# Designing a minibinder against type A flavoprotein FprA

The target is type A flavoprotein FprA from Methanosarcinales.

Target sequence: MAKLEIVYFSQLGHTKKMASAIAEGAGSKGVDTTIKPVSMLLSINEIEGTDAIAIGAPTQNSNIPRQVRTLLEKMEGLNLGGMPAAAFGSYGFSGEAPDMISDKLRSMGMDVVGVVRALKKPDETVLAECRKLGEELALKIEG

Starting binder sequence: DLEERIASMSEEEREELAEVEEQMRENETQVRRVKEIVEREGLPDADLEKLRRILLLQEESLEERYEALFPF

Co-folded model of the target and the binder:
Amino acid sequence: MAKLEIVYFSQLGHTKKMASAIAEGAGSKGVDTTIKPVSMLLSINEIEGTDAIAIGAPTQNSNIPRQVRTLLEKMEGLNLGGMPAAAFGSYGFSGEAPDMISDKLRSMGMDVVGVVRALKKPDETVLAECRKLGEELALKIEG
Amino acid sequence: DLEERIASMSEEEREELAEVEEQMRENETQVRRVKEIVEREGLPDADLEKLRRILLLQEESLEERYEALFPF
């Protein structure tokens, strides 16, 4: 069965809600989806063997939170080229983190299929975009 | 805006924030110890997966308490 790993950091629960919506979208297409906060990724090797990955974080000080920057650095030691990927996250002001995550994933050779961001608490429109992102990830695994 | 919220907190809310942050640090220490064991031994065994579940539930509880202090 195809596998999607969703790893996120969330301080106010907003990015976590987006992660759940992505999982819902991918699961509707029959993909085995695992959601973990970045703190509960016990070994970077848990990403090996997945068919796609989505990484989420809120924007903090116009940057990716440190916990997710550390995750991305560890991922550079893996061979992830060609793997479908996505980035997502909430913001209160400027919203740079998902684009920065996408740039890092692309620099690893990954196939970034989309980026979704939410101003503060994600509304139903944004959650629908997250579900669509999950469906797009699932489609890329098959194709 | 976080600074404004913190400045407006009651004494009770400040005590709750301090307690939650302390417990978050303790939880992070426990997670780090588990990660060191997994790193040394490769894959988590059934006991480590049970511990991960407990730590995740604690983290989720602490996150809910933290979020309640910042209702936006």

Every structure and effect described here is a computed prediction, and none rests on a binding measurement.

## The faces of the second and third helices

Carrying Val31His + Val34Tyr + Glu60Gln, the binder is predicted to bind more weakly than the starting design, which serves as the reference. In the reference, binder Val31 grazes target Ser39 and Met40, Val34 rests against target Leu42, and Glu60 forms a salt bridge with target Lys16. The candidate has no reliable pose, so its new contacts cannot be read. Added bulk and the lost charge are both possible causes.

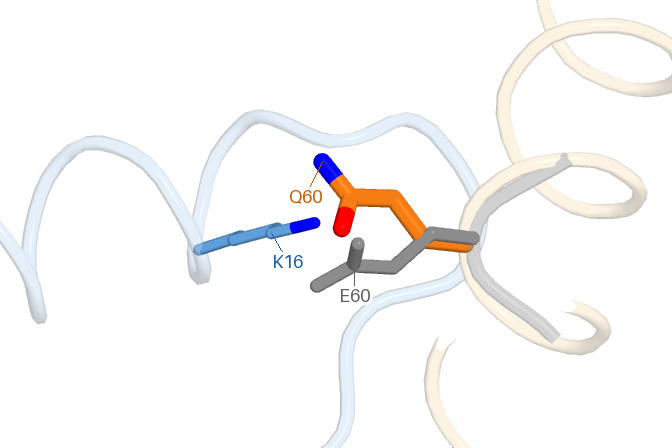
Glu60Gln overlaid on the reference pose beside target Lys16, with the old side chain gray, the new one orange and target residues blue. These views use one predicted model apiece and draw its polar contacts as dashes; the description keeps to bonds found in a majority of the models.

Set against the reference, Lys35Met + Glu63Ile + Phe72Val comes off worse in predicted binding. The replacements remove a lysine that lies against target Leu42, a glutamate paired with target Lys16, and a terminal phenylalanine that covers target Leu12 while its backbone hydrogen-bonds to target His14. Again the model cannot place the candidate with confidence, and no single replacement can be blamed.

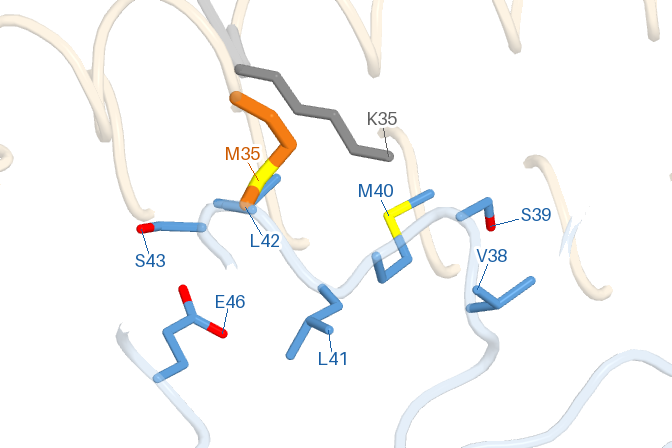
Lys35Met overlaid on the reference pose, with target residues Val38 to Ser43 and Glu46.

For Val31Ala + Glu59His, the computed change in binding is a large increase. In the third helix, Glu59 gives up a hydrogen bond to target Ser39, and the histidine lies against target Pro37, whose ring offers a suitable nonpolar surface. In the second helix, the smaller Ala31 still brushes target Ser39 and Met40 and now skims Leu42.

Contacts also shift elsewhere. Binder Glu39 gains a salt bridge to target Lys74, Glu63 gains a hydrogen bond to target Tyr8, and Glu67 trades a backbone hydrogen bond for packing at target Gly13. Binder Glu60 loses target Lys16, and Tyr66 leaves target Leu12. The pair may let the helices settle into a better position, though their shares cannot be separated. This candidate becomes the reference.

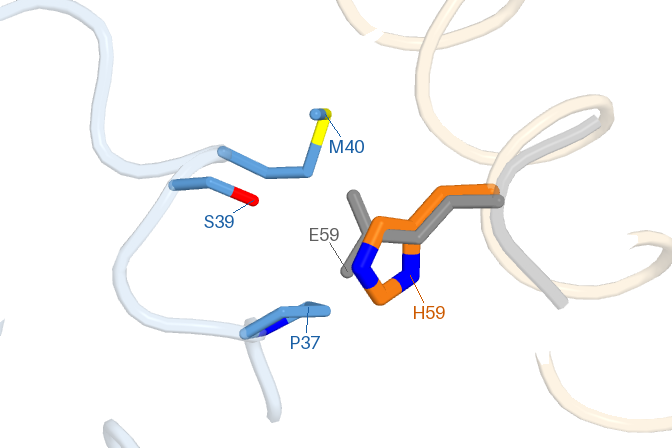
Glu59His with target Pro37, Ser39 and Met40.

With Leu2Ile, the binder is expected to perform much like the reference. Leucine in the first helix only grazes target Leu12, whereas isoleucine packs against it. The closer contact brings no clear benefit, and the replacement is set aside.

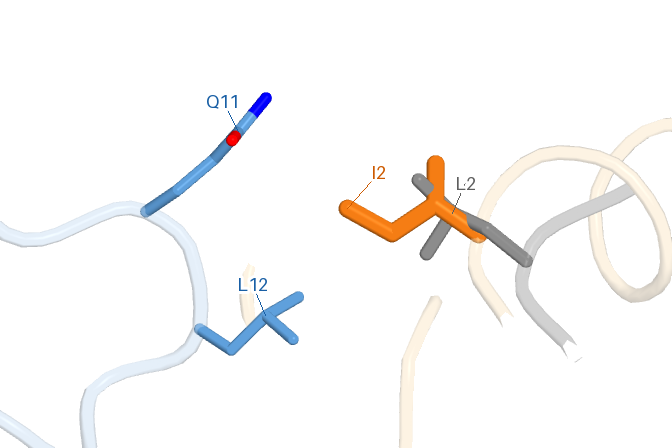
Leu2Ile with target Gln11 and Leu12.

What Leu48Ile produces in the model is tighter binding. Both side chains pack against target Leu42 from the third helix, so the contacts alone do not explain the gain. Isoleucine branches closer to the backbone and may fit this hydrophobic spot more snugly. Because it is the only replacement, the improvement can be assigned to it, and it is carried into the reference.

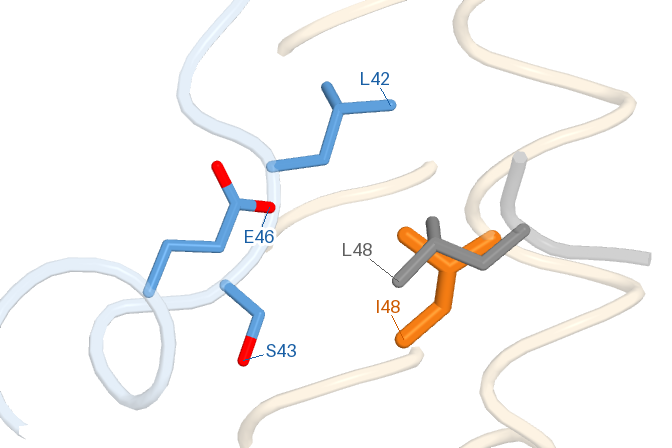
Leu48Ile with target Leu42, Ser43 and Glu46.

## Around target Met40, Leu42 and Glu46

Carrying Ala31Ile + Arg52Asn, the binder is predicted to be much weaker than the reference. Binder Arg52 does several jobs: it forms a salt bridge with target Glu46, hydrogen-bonds to the backbone of target Met40, and lies along target Lys36 and Leu42, despite sharing the lysine's positive charge. The shorter, neutral asparagine retains only the Leu42 contact and a hydrogen bond to Glu46.

Meanwhile, Ile31 presses against target Met40, and binder Lys35 finds the backbone of target Ser39, but binder Val38 leaves target Ser43. Losing the arginine's reach and charge is a plausible cause, although the larger residue at 31 may contribute. The reference stands.

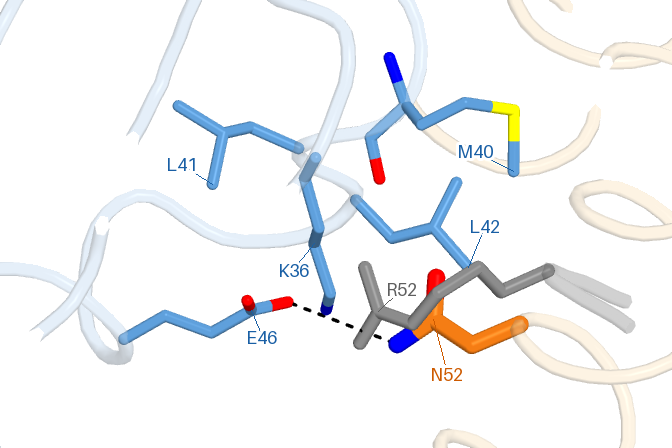
Arg52Asn with target Lys36, Met40, Leu41, Leu42 and Glu46.

Between Ile48Met + Leu51Trp + Arg52Ile and the reference, the predicted advantage lies heavily with the reference. Binder Met48 loses the hold that isoleucine has on target Leu42, and Trp51 makes no lasting contact where leucine at least grazes that residue. Ile52 does pack against Leu42, but a hydrocarbon side chain can supply neither the salt bridge nor the hydrogen bond of arginine.

New contacts form at target Ser39 and Met40, while binder Val38, Glu39 and Leu55 lose their respective target partners, Ser43, Lys74 and Met40. A hydrophobic patch, it seems, is not satisfied by just any hydrophobic side chains.

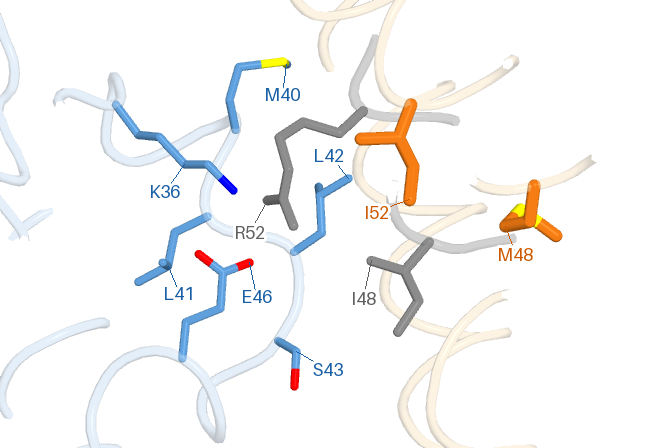
Arg52Ile and Ile48Met with target Lys36, Met40 to Ser43, and Glu46.

For Arg52Met + Glu67Tyr, predicted binding falls sharply. Methionine approaches arginine in length and packs against target Met40 and Leu42, but it has no charge to offer target Glu46. Tyr67 keeps the glutamate's packing against target Leu12 and Gly13, yet merely lies against target Lys16 where the glutamate forms a salt bridge. Binder Val34, Val38 and Leu55 also lose their earlier contacts, although a few others appear.

Each replacement trades a charge pair for packing. Every candidate lacking Arg52 fares badly, which suggests that it matters, but each also carries another change.

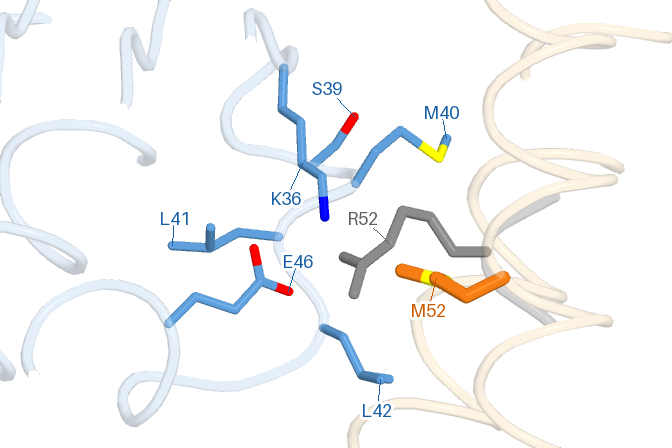
Arg52Met with target Lys36, Ser39 to Leu42, and Glu46.

With Lys35Phe + Leu55Trp, the binder is expected to fall far short of the reference. Where binder Lys35 touches target Ser39 and Leu42, phenylalanine spreads across target Leu41, Leu42, Ser43, Ile44 and Lys74. Trp55 lies against target Leu42 instead of Met40, the leucine's partner, and binder Arg52 loses its hydrogen bond to the Met40 backbone. The large rings may push the helices out of position, so a wider footprint need not mean a better fit.

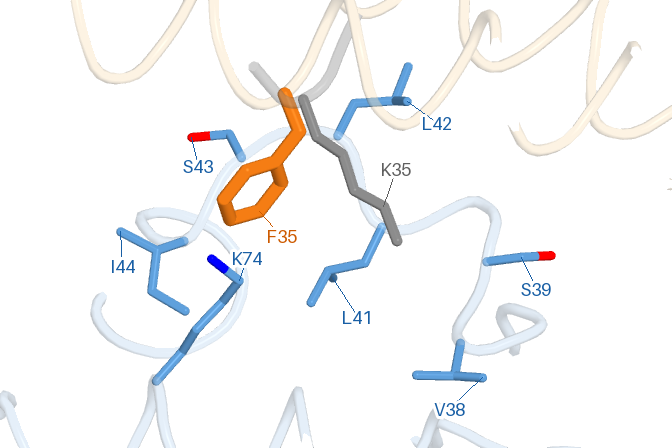
Lys35Phe with target Val38, Ser39, Leu41 to Ile44, and Lys74.

## Target Pro37 and the Leu12 loop

What His59Thr + Tyr66Leu produces is far weaker predicted binding. In the reference, binder His59 packs against target Pro37 and Met40, and Tyr66 against target Gln11. Both rings give way to smaller side chains that may fail to cover these surfaces. That remains a guess, since the candidate yields no dependable pose.

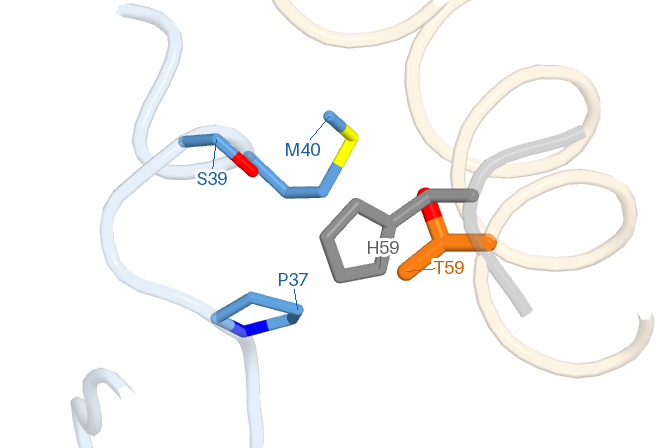
His59Thr overlaid with target Pro37, Ser39 and Met40.

Carrying Phe70Met, the binder probably binds less well than the reference, according to the model. Phe70, in the binder's terminal loop, packs against target Leu12, which methionine barely reaches. Binder Glu67 also loses its packing on target Gly13. This single replacement suggests that a broad, rigid ring covers the leucine better than a flexible chain does.

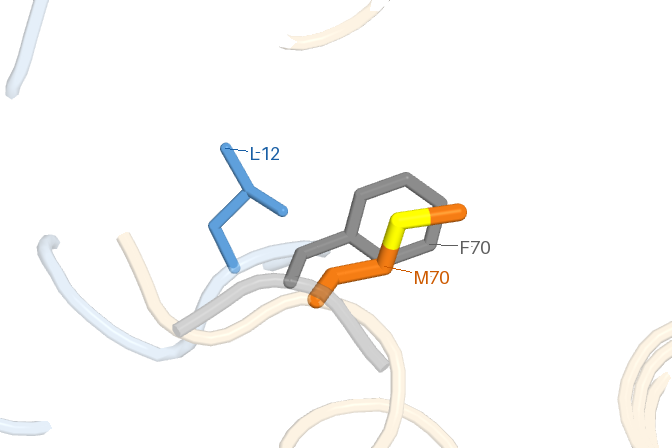
Phe70Met with target Leu12.

Compared with the reference, Leu2Ile + Lys35Ile + Leu57Pro has the advantage in predicted binding. Ile2 packs against target Leu12, where the leucine has no persistent contact. Ile35 drops the lysine's contact with target Ser39 but keeps target Leu42, now meeting it with a compact, wholly nonpolar side chain. Binder Arg52 no longer packs against Leu42.

Neither leucine nor proline at 57 makes steady contact with the target, and proline usually strains a helix, so its role is unclear. Leu2Ile alone made little difference on an earlier reference, which hints at the other replacements without isolating either. All three are carried forward.

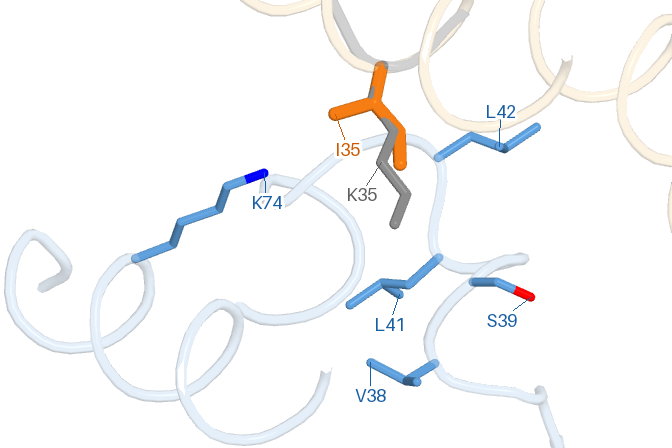
Lys35Ile with target Val38, Ser39, Leu41, Leu42 and Lys74.

## The scaffold and the edges of the site

For Arg5Ala, the computed change in binding is a steep decrease. Arg5 sits in the binder's first helix without any steady target contact, yet the candidate has no trustworthy pose. The interface does not explain this result. The arginine may help to maintain the binder's own structure.

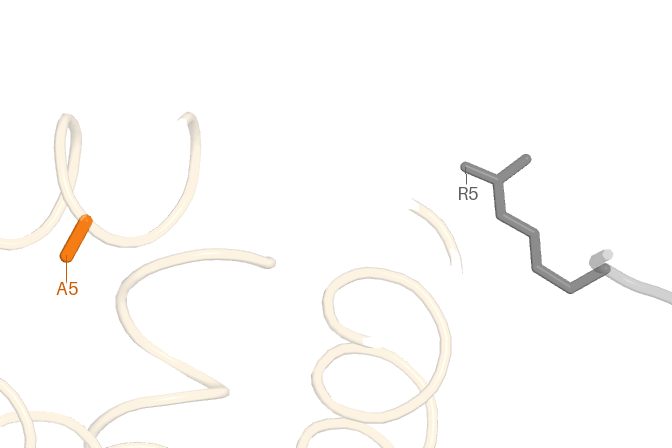
Arg5Ala overlaid on the reference pose, with no target residue close enough to show.

With Glu15Arg + Met24Gln, the binder is predicted to do much worse than the reference. Neither original residue, both in the second helix, holds on to the target, and the candidate cannot be placed reliably. A reversed charge or the loss of a hydrophobic side chain could disturb the fold, but the contacts give no evidence either way.

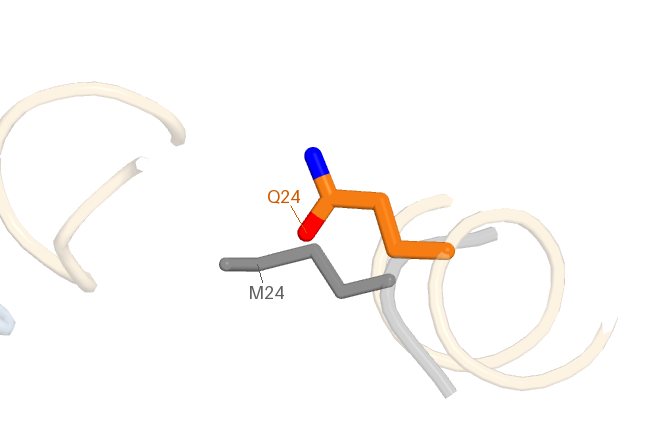
Met24Gln overlaid on the reference pose, with no target residue near enough to draw.

What Glu22Arg + Glu64Arg produces in the model is essentially unaltered binding. These positions, in the binder's second and third helices, make no lasting target contact before or after. Reversing both charges appears to be tolerated, and the reference is kept.

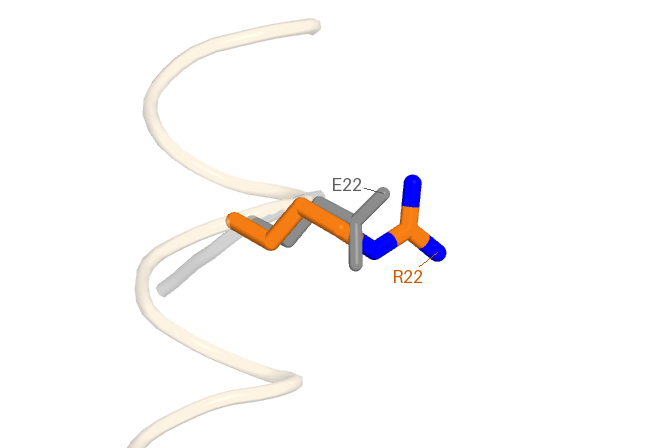
Glu22Arg, with no target residue in range.

Carrying Met9Phe, the binder is expected to bind about as well as the reference. Position 9 lies in the loop after the first helix, where neither side chain engages the target. The added ring has no partner there, and it is not adopted.

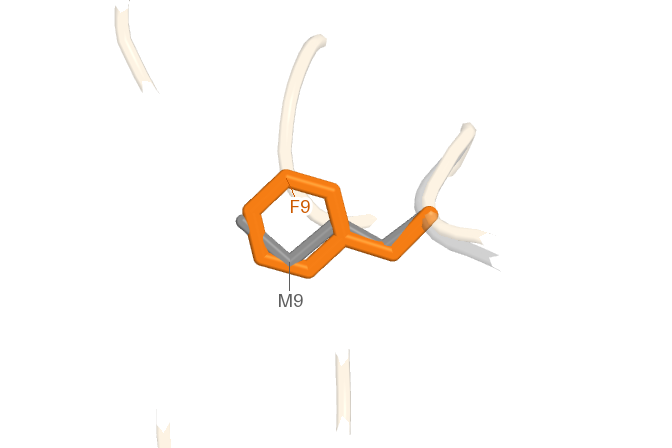
Met9Phe, with no target residue close enough to show.

Between Glu28Leu + Pro44Ser and the reference, predicted binding favors the reference. Binder Glu28 skims target Ser39 and Gln67, whereas leucine brushes only Ser39. Position 44, in the loop before the third helix, stays clear of the target. Binder Leu55 gains target Leu42, but Val38 loses target Ser43. Leucine may suit this polar edge poorly, or serine may loosen a loop that proline stiffens.

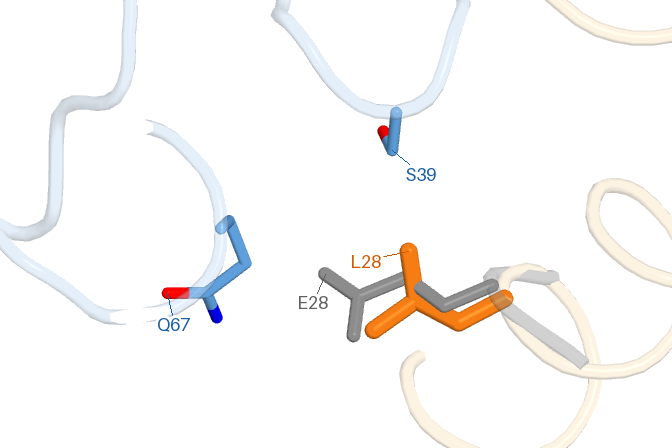
Glu28Leu with target Ser39 and Gln67.

For Ala31Phe + Ile48Met + Leu56Arg, predicted binding drops greatly. Binder Phe31 packs against target Ser39 and Met40, which alanine only brushes. Met48 moves from target Leu42 to Ser43 and Glu46. Leu56 covers target Pro37 and Met40, but arginine only grazes Met40 and the target's own Ile35.

New contacts, including a salt bridge from binder Glu28 to target Arg66, do not compensate. Binder Val34, Val38 and Glu63 lose target Leu42, Ser43 and Tyr8, respectively. Crowding at 31, a poorer fit at 48 and a charge on a nonpolar patch could all contribute.

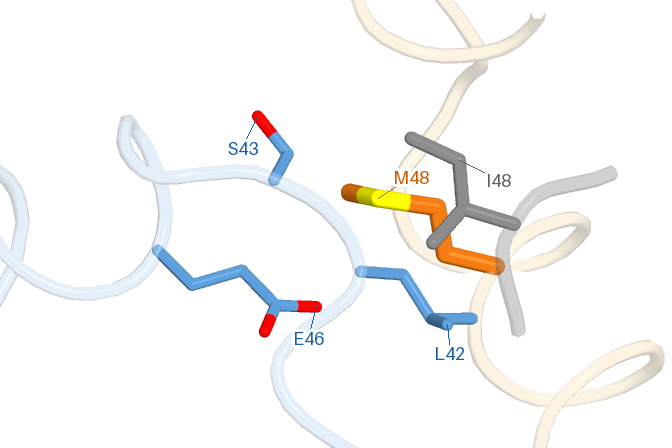
Ile48Met with target Leu42, Ser43 and Glu46.

With Glu28Leu + Leu62Ile, the binder is predicted to trail the reference by a wide margin. Binder Glu28 has only its light contacts with target Ser39 and Gln67, and Leu62 has no steady ones. No credible pose emerges to explain the loss. Both candidates containing Glu28Leu decline, which casts suspicion on it without proving it responsible.

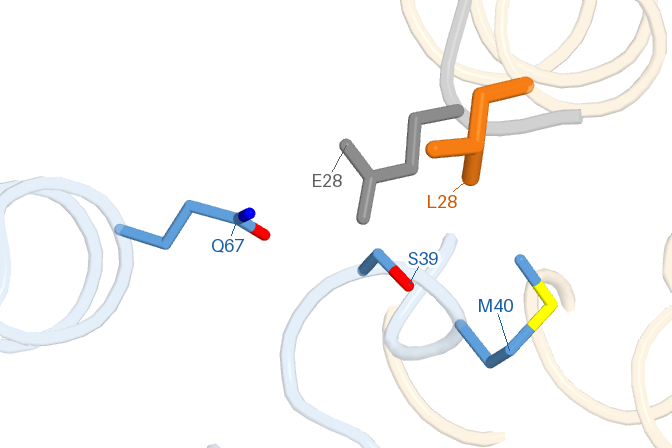
Glu28Leu overlaid on the reference pose, with target Ser39, Met40 and Gln67.

## The whole interface

The best design carries Leu2Ile + Val31Ala + Lys35Ile + Leu48Ile + Leu57Pro + Glu59His. It is predicted to bind far better than the starting design, and its interface is modelled with confidence.

Final binder sequence: DIEERIASMSEEEREELAEVEEQMRENETQARRVIEIVEREGLPDADIEKLRRILLPQHESLEERYEALFPF

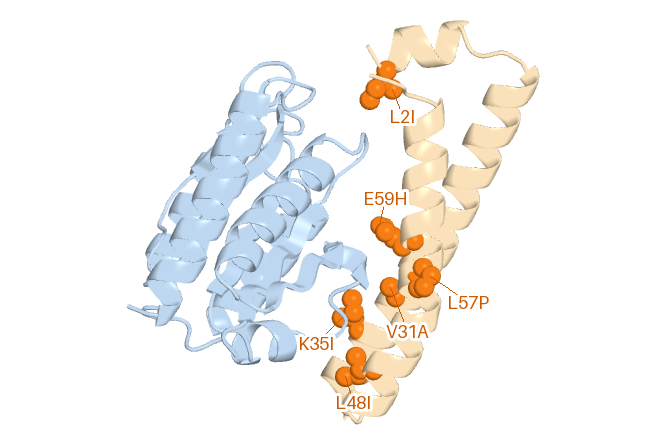
The final complex, with the target pale blue, the binder pale orange and the side chains that differ from the start as orange spheres.

The predictions favor compact, branched hydrophobic side chains around target Leu42: binder Val34, Ile35 and especially Ile48, with Val38 against neighboring Ser43. Target Pro37 and Met40 are best covered by binder Leu55, Leu56 and His59, with a small alanine nearby at 31. At target Leu12, the favored partner is an aromatic ring at binder position 70, joined by Ile2 and Phe72. Binder Tyr66 rests against target Gln11, and the Phe72 backbone hydrogen-bonds to target His14.

Around these patches, the predictions favor keeping the charge pairs. Binder Arg52 reaches both target Glu46 and the Met40 backbone, Glu39 pairs with target Lys74, and Glu63 and Glu67 pair with target Lys16, with Glu63 also bonding to target Tyr8.

They weigh against larger residues at binder position 31, big rings at 35 and 55, methionine at 48 or 70, arginine at 56, leucine at 28 and neutral replacements for Arg52, though most of these were tried only in combination. They also favor keeping binder Arg5, a reminder that a residue with no steady target contact is not necessarily free to change.